# Designing a Nanobody Against a Bacterial GNAT Acetyltransferase Domain

The target is an acetyltransferase (GNAT) domain-containing protein from Bacteria.

Target sequence: MKLWIQYLFDTLGLVRVGYTTWSGNYRMIRIGEKLGMTMEGRLRKVRYWKEIYYDSIRMGILREEWNDINK

Starting nanobody, numbered sequentially along the chain: QVQLVESGGGLAQAGGSLRLSCAASGRTFSIAAMAWFRQPPGKEREFVAAGPWSDGKTYYADSVKGRFTISRDNAKNTVYLQMNSLKPEDTAVYYCAALSKDDLEYVDFLSYWGQGTQVTVSS

Folding the sequences together gives this model.
């Protein structure tokens, strides 16, 4: 995962990267936490699956934050 | 919405070669980069290679440097992984991933995956 993010920042001039997941996807949320990402948004009860309403979770990191963590 | 489909997996002997393909369809104009990951049996999904998207730049995991080559068909939204000198430890499900750059400068690097293609390397 770190090499993928580093590639994206190095080659595309991006100021940020991120992803959307759902509140029941603990593995995906944990990935962002381990990478030092910020929860940038939470849309409550927008996803219905197997009789439960879940939130939409947006995780992200800025280029300067990434550089600080990886220096 | 972007769909990714991997193909070219199968059984190979140690020292052999395989070539994987990843074809993108749907909103392919939003794709800004592609990469390969793999998940060995009982292990976490791990990065394999990224690129070439701009400048011909590529990144490889140390475990595959010199053996694997990532490439792209410029006329297609298709990325390839040429796997040479295969080892039993290369046995995994191989996944293609895409970076999507959507409206409002949202950049999603983790939500778009293929279903995977099995690679099995026997000794």
């Amino acid at each position: 995962m770190k090499l993928w993010i580093q590639y994206l920042f190095d080659t595309l001039g991006l100021v940020r990267v991120g992803y959307t997941t759902w509140s029941g996807n603990y593995r995906m949320i944990r990935i962002g936490e381990k990478l030092g990402m910020t929860m940038e948004g939470r849309l409550r009860k927008v996803r219905y699956w197997k009789e439960i309403y879940y939130d939409s979770i947006r995780m992200g990191i800025l280029r300067e934050e990434w550089n600080d963590i990886n220096k | 919405q972007v769909q990714l489909v991997e193909s070219g997996g199968g059984l190979a002997q140690a020292g052999g070669s395989l070539r994987l393909s990843c074809a993108a369809s749907g909103r392919t104009f939003s794709i800004a980069a592609m990469a390969w990951f793999r998940q060995p049996p009982g292990k976490e999904r791990e990065f394999v290679a990224a690129g070439p998207w701009s400048d011909g730049k590529t990144y490889y995991a140390d475990s595959v440097k010199g053996r694997f080559t990532i490439s792209r068909d410029n006329a297609k939204n298709t990325v390839y992984l040429q796997m040479n000198s295969l080892k039993p430890e290369d046995t995994a499900v191989y996944y293609c991933a895409a970076l999507s750059k959507d409206d409002l400068e949202y950049v999603d690097f983790l939500s778009y995956w293929g279903q995977g293609t099995q690679v099995t390397v026997s000794s």

Every structure and every effect described here is computed by a structure prediction model scoring the interface; none has been confirmed by experiment.

## 1. D55P + F109I

Computed against the parent, here the starting nanobody, D55P + F109I comes out positive for binding. Binder residue 55, in CDR2, has no steady target contact before or after. F109, in CDR3, packs on target residues M1, W4, I5, L8, V17, G18, Y19 and M37. I109 gives up G18, Y19 and M37 but keeps the other five, along with backbone hydrogen bonds to W4 and G18. Perhaps a smaller greasy side chain suits this pocket better, though the pair is never separated. Both replacements carry forward.

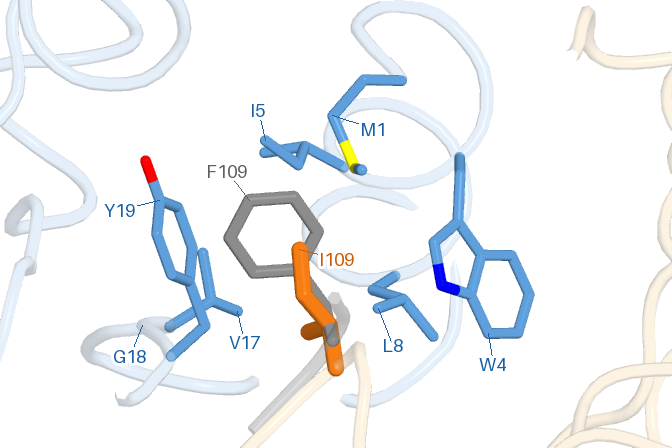
Close-up of F109I, with the old side chain in gray, the new one in orange and target residues M1, W4, I5, L8, V17, G18 and Y19 in blue. In every panel, a dashed line is a polar contact in that particular model; the text goes by what most predictions agree on, which may be fewer bonds.

## 2. L99V

Next, a single replacement in CDR3: L99V. Set against the parent, it is predicted to match it. L99 packs on the target's W4 and L8, and so does V99. Nearby, I109 loses its backbone hydrogen bond to W4 and its packing on W4 and L8, while L110 picks up M28. Valine is smaller but equally greasy, which may be why little changes overall. The parent stays.

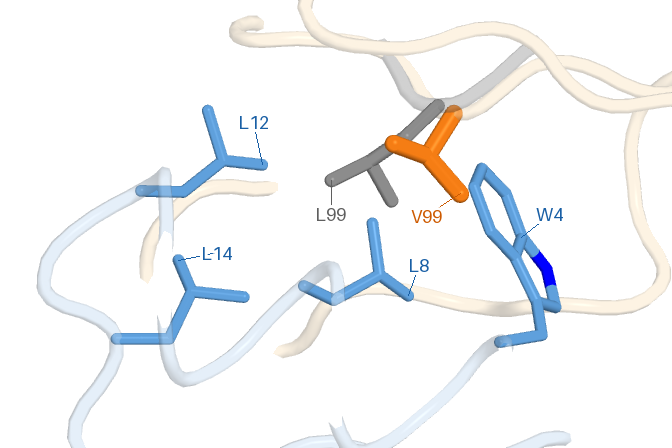
Close-up of L99V with target residues W4, L8, L12 and L14.

## 3. M34V

The M34V variant is predicted to bind less strongly than the parent. Residue 34, in CDR1, only grazes the target's W4, with either side chain. The visible changes are in CDR3: I109 loses its backbone hydrogen bond to W4 and its packing on V17, and L110 trades M1 for M28. V107 does gain a backbone hydrogen bond to R58. One inference is that the smaller valine supports its neighbors less well. The parent stays.

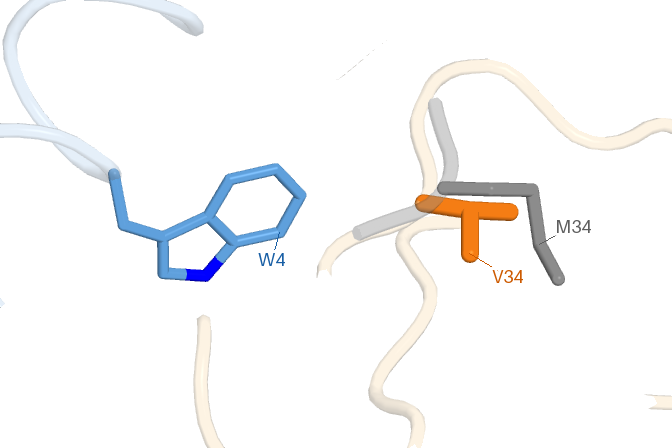
Close-up of M34V with target residue W4.

## 4. Y59W + D108T + L110Q

The Y59W + D108T + L110Q variant shows sharply reduced predicted binding to the target. In the parent, Y59 in CDR2 packs on Q6, Y7 and D10 and hydrogen-bonds to D10. In CDR3, D108 packs on Y19, and L110 on M1 and Y19. With all three replaced, the model finds no placement worth trusting, so there are no new contacts to read. Polar glutamine is a plausible misfit where leucine meets M1, but this design cannot assign the blame. The parent stays.

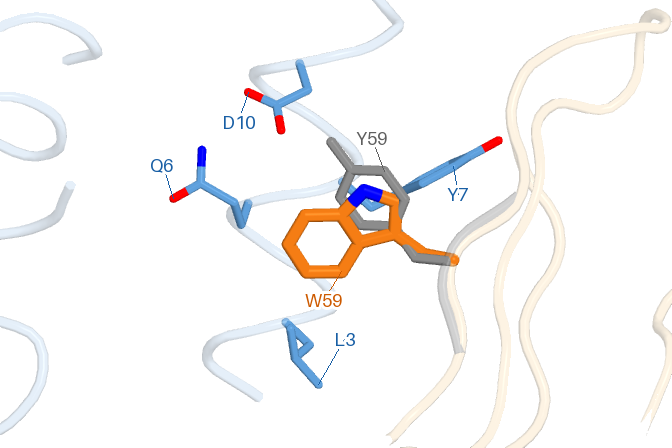
Close-up of Y59W, laid onto the earlier design's pose, with target residues L3, Q6, Y7 and D10.

## 5. F29S + L99V + E105D

For engagement of the target, the outcome of F29S + L99V + E105D is predicted to be no change. Residue 29, in CDR1, has no steady contact either way. V99 still packs on W4 and L8, and D105 grazes R16 just as E105 does. Around them, V107 loses V17, I109 loses W4, and L110 swaps M1 for M28. All three replacements are mild where they meet the target: one touches nothing, one stays greasy, one keeps its negative charge. The parent stays.

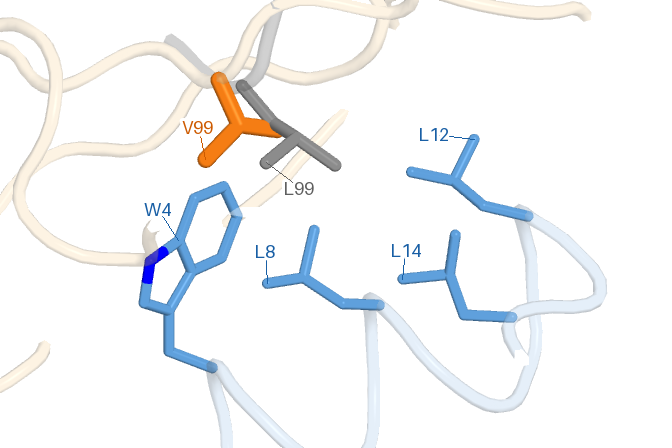
Close-up of L99V with target residues W4, L8, L12 and L14.

## 6. Y106W

Computed against the parent, Y106W is flat for binding. Y106, in CDR3, packs on the target's R16, G18 and Y19, and its side chain hydrogen-bonds to the backbone of Y19. W106 gives all of that up and packs on L14 instead. The new greasy contact may offset the lost ones. The parent stays.

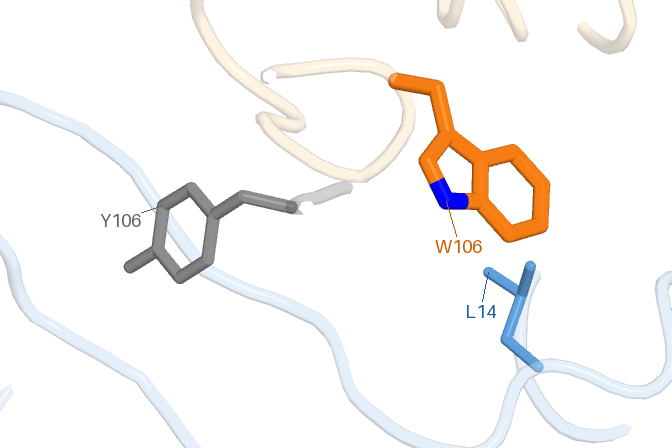
Close-up of Y106W, the old binder laid onto the new pose, with target residue L14.

## 7. P52V + L110M

Now P52V + L110M, one replacement in CDR2 and one in CDR3. Set against the parent, the pair is predicted to underperform it. V52 grazes Y7 exactly as P52 does. M110 keeps L110's packing on M1 and Y19 and even adds M28. The one listed loss is K57's packing on T11. That is thin evidence, and the contacts don't really explain the result. The parent stays.

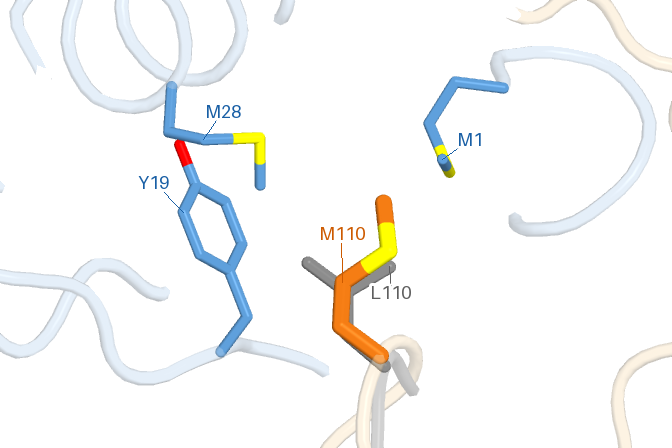
Close-up of L110M with target residues M1, Y19 and M28.

## 8. V107P + D108L + L110K

The V107P + D108L + L110K variant is predicted to bind far less strongly. These are three neighbors in CDR3. In the parent, V107 packs on L14 and V17 and shares a backbone hydrogen bond with G18, D108 packs on Y19, and L110 packs on M1 and Y19. The variant has no pose the model stands behind. Lysine's charge looks poorly suited to greasy M1, but the three replacements cannot be told apart. The parent stays.

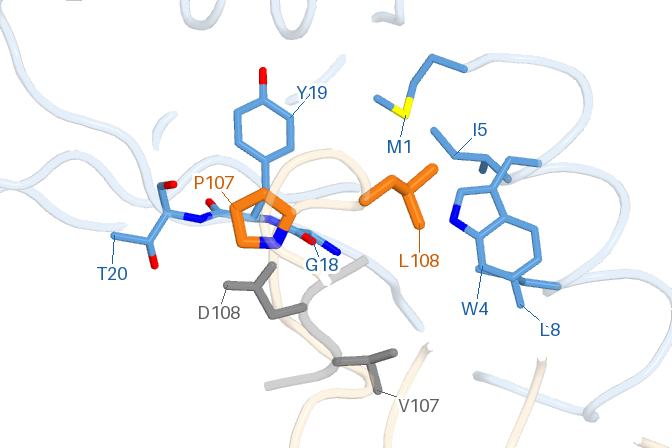
Close-up of V107P and D108L, laid onto the earlier design's pose, with target residues M1, W4, I5, L8, G18, Y19 and T20.

## 9. Y106G

The Y106G variant shows unchanged predicted binding to the target. Here the whole tyrosine side chain goes, and with it the packing on R16, G18 and Y19 and the hydrogen bond to Y19's backbone. G106 only brushes R16. Since tryptophan is also flat here, the predicted interface seems to draw little from this side chain. The parent stays.

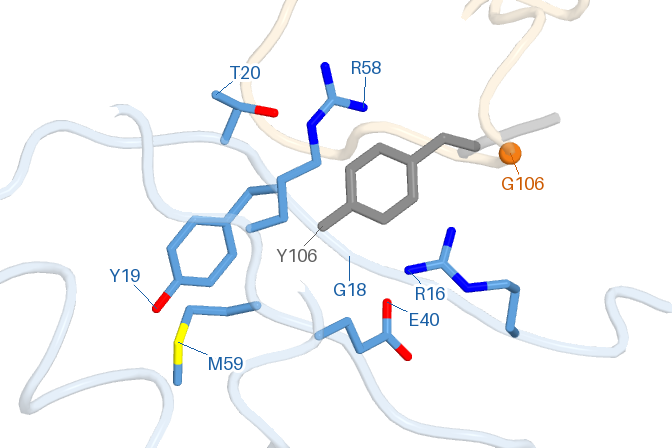
Close-up of Y106G with target residues R16, G18, Y19, T20, E40, R58 and M59.

## 10. A50G

For engagement of the target, the outcome of A50G is a large predicted loss. A50, in CDR2, packs on both W4 and Y7. Glycine removes just one methyl group, yet the model no longer settles on a reliable pose. Losing that small greasy contact is a likely part of the story, though it hardly accounts for the size of the drop. The parent stays.

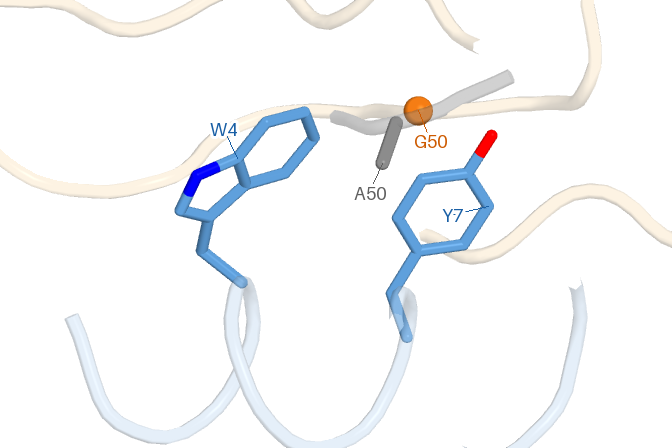
Close-up of A50G with target residues W4 and Y7.

## 11. K57S + L99V + L104R

Computed against the parent, K57S + L99V + L104R comes out positive for binding. S57, in CDR2, keeps the backbone hydrogen bond to Y7 but drops K57's packing on T11. V99 still packs on W4 and L8. R104 lightly touches G13 and L14, where L104 has no steady contact. Next door, E105 gains backbone hydrogen bonds with V15 and R16 and packs on V15, while I109 loses W4 and L110 loses M1. The new backbone pairing may be what helps, but no single replacement earns the credit. All three carry forward.

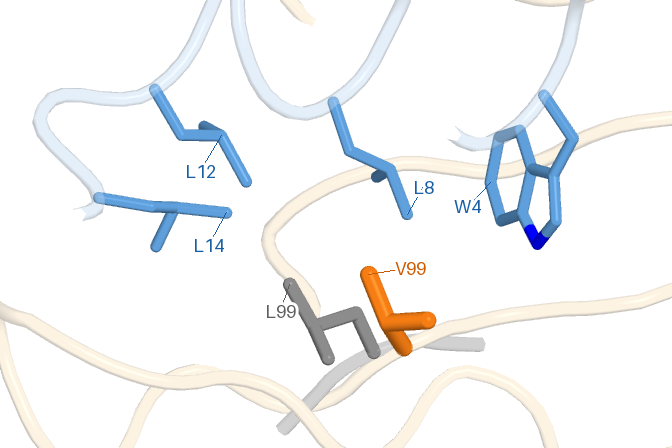
Close-up of L99V with target residues W4, L8, L12 and L14.

## 12. A35Q + K101M + R104W

Next comes A35Q + K101M + R104W. Set against the new parent, it is predicted to fall far short. A35, in CDR1, packs on W4; in CDR3, K101 grazes L12 and L14, and R104 grazes G13 and L14. After the replacements, no dependable pose remains. Glutamine is bulkier and more polar than the alanine facing W4, a reasonable suspect but not an isolated one. The parent stays.

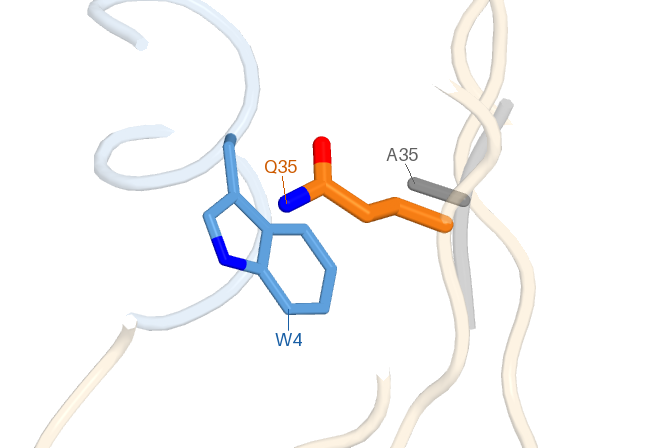
Close-up of A35Q with target residue W4.

## 13. Y59W

The Y59W variant is predicted to bind as strongly as the parent. W59 keeps the packing on Q6, Y7 and D10 and loses only the hydrogen bond to D10. A large aromatic ring seems to be enough here. On this parent, at least, Y59W alone does not reproduce the collapse of the fourth design. The parent stays.

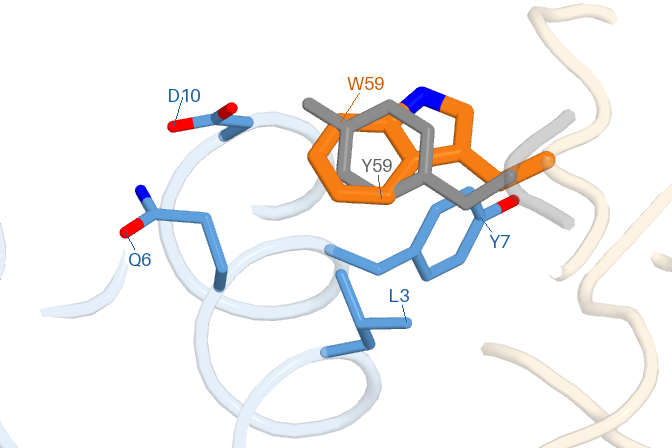
Close-up of Y59W with target residues L3, Q6, Y7 and D10.

## 14. E105D

The E105D variant shows improved predicted binding to the target. The listed contacts are identical before and after: backbone hydrogen bonds with V15 and R16, and packing on V15. Aspartate keeps the negative charge on a shorter side chain, but the contacts don't say why that helps. E105D carries forward.

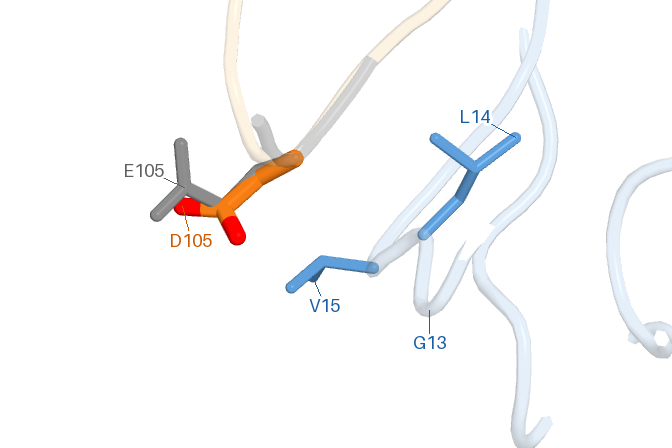
Close-up of E105D with target residues G13, L14 and V15.

## 15. A35M

For engagement of the target, the outcome of A35M is a large predicted loss. Alanine packs on W4; with methionine there, the model has no trustworthy pose. Methionine is greasy, so polarity is not the problem in this design. Size is the likelier one. The parent stays.

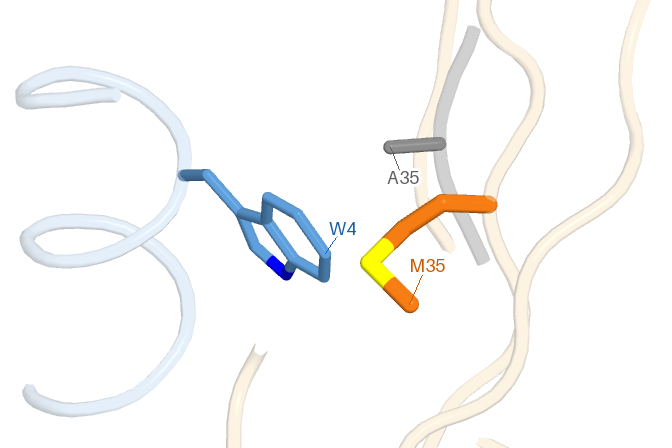
Close-up of A35M with target residue W4.

## 16. P52Y + Y106D

Computed against the parent, P52Y + Y106D is negative for binding. Y52 packs on Y7 and L12 and makes a backbone hydrogen bond to Y7. D106 forms salt bridges with R16 and R58, replacing Y106's packing on R16, V17 and G18. D108 also gains a salt bridge with R58 and a side-chain hydrogen bond to T20's backbone. Meanwhile, I109 loses its backbone hydrogen bond to W4 and its packing on L8 and V17. The new charge pairs may not repay that greasy loss. The parent stays.

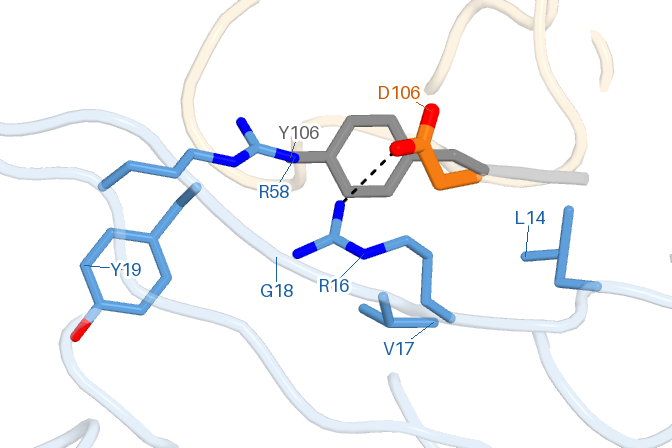
Close-up of Y106D with target residues L14, R16, V17, G18, Y19 and R58.

## 17. F29S + K101R

Now F29S + K101R. Set against the parent, it is predicted to match it. Residue 29 again touches nothing steadily. R101 keeps K101's side-chain hydrogen bond to the backbone of L12, and its packing shifts from L14 to L12. Both side chains are long and positively charged, which probably explains the easy exchange. The parent stays.

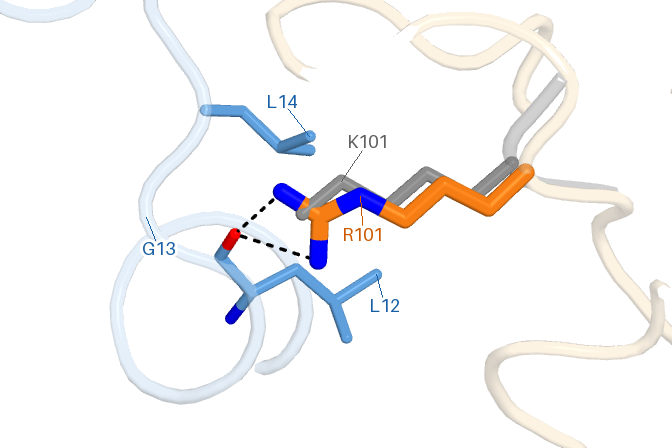
Close-up of K101R with target residues L12, G13 and L14.

## 18. V99L + I109L

The V99L + I109L variant is predicted to bind far less strongly. L99 keeps L8 but loses W4. L109 loses its backbone hydrogen bond to W4 and its packing on L8 and Y19, though it gains G18. K101 lets go of L12 and L14, and D105 drops its backbone hydrogen bond with V15. Every side chain involved is greasy, so shape probably matters here, but the two replacements are not separated. The parent stays.

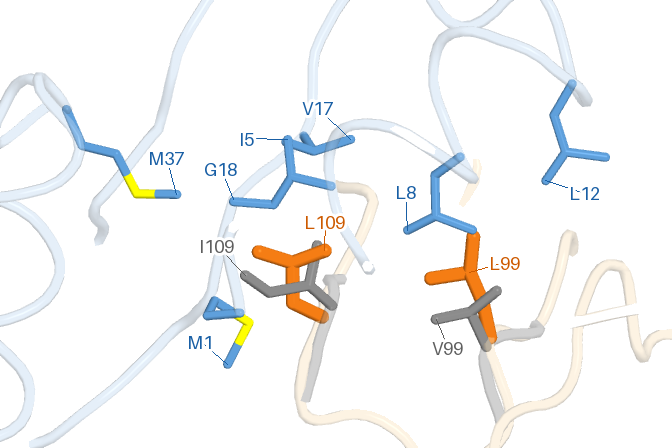
Close-up of V99L and I109L with target residues M1, I5, L8, L12, V17, G18 and M37.

## 19. D105S + Y106W

The D105S + Y106W variant shows greatly reduced predicted binding to the target. S105 keeps every listed contact of D105, and W106 keeps R16 and V17 but loses G18. So the contacts explain little. One inference is that losing aspartate's negative charge near R16 hurts. Y106W alone is flat on an earlier parent, but the combination may matter. The parent stays.

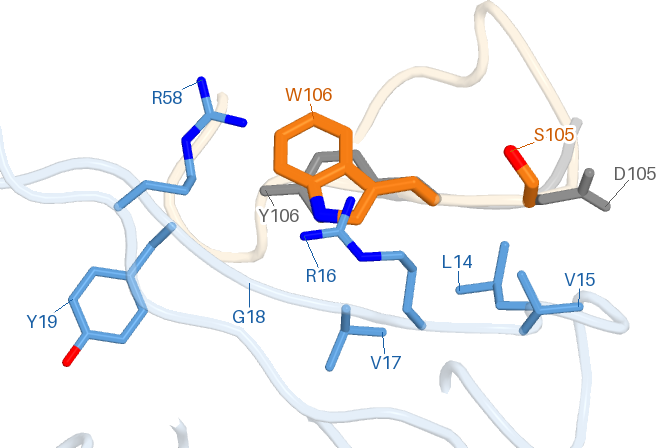
Close-up of D105S and Y106W with target residues L14, V15, R16, V17, G18, Y19 and R58.

## The best design

The fourteenth design remains the best, and it is predicted to be far better than the start. It carries D55P, K57S, L99V, L104R, E105D and F109I.

Final nanobody: QVQLVESGGGLAQAGGSLRLSCAASGRTFSIAAMAWFRQPPGKEREFVAAGPWSPGSTYYADSVKGRFTISRDNAKNTVYLQMNSLKPEDTAVYYCAAVSKDDRDYVDILSYWGQGTQVTVSS

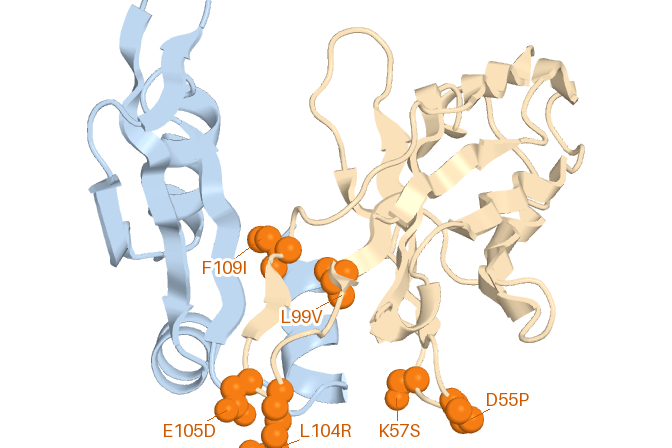
The whole final complex, with the target in pale blue, the binder in pale orange and the side chains that differ from the start as orange spheres.

## What this target wants from a binder

The predictions favor a greasy, closely fitted surface around the target's W4, with CDR3 running along V15 to Y19.

Facing W4, they favor small side chains. Keep alanine at 35, where methionine alone is a large predicted loss, and at 50, where even glycine is. M34 is also best left alone.

In CDR3, position 109 carries much of the interface and favors isoleucine. Phenylalanine and leucine both do worse there, though each comparison includes a second replacement. At 99, valine and leucine look interchangeable on the early parent; valine is the one in the best design. L110 should probably stay: glutamine, lysine and methionine appear only in losing combinations.

Position 105 favors aspartate over glutamate once its backbone pairs with V15 and R16. Serine fares badly there, but only alongside Y106W. Position 106 is forgiving: tryptophan and glycine are both flat on their own.

Position 59 wants a large aromatic, tyrosine or tryptophan, and 101 accepts lysine or arginine. At 52, proline is the safe choice, since both alternatives sit in losing pairs. Serine at 57 and arginine at 104 arrive together in a winning set, so their separate worth stays open.

Above all, the predictions warn against bulk at 35 and against trading I109's greasy contacts for new charge pairs.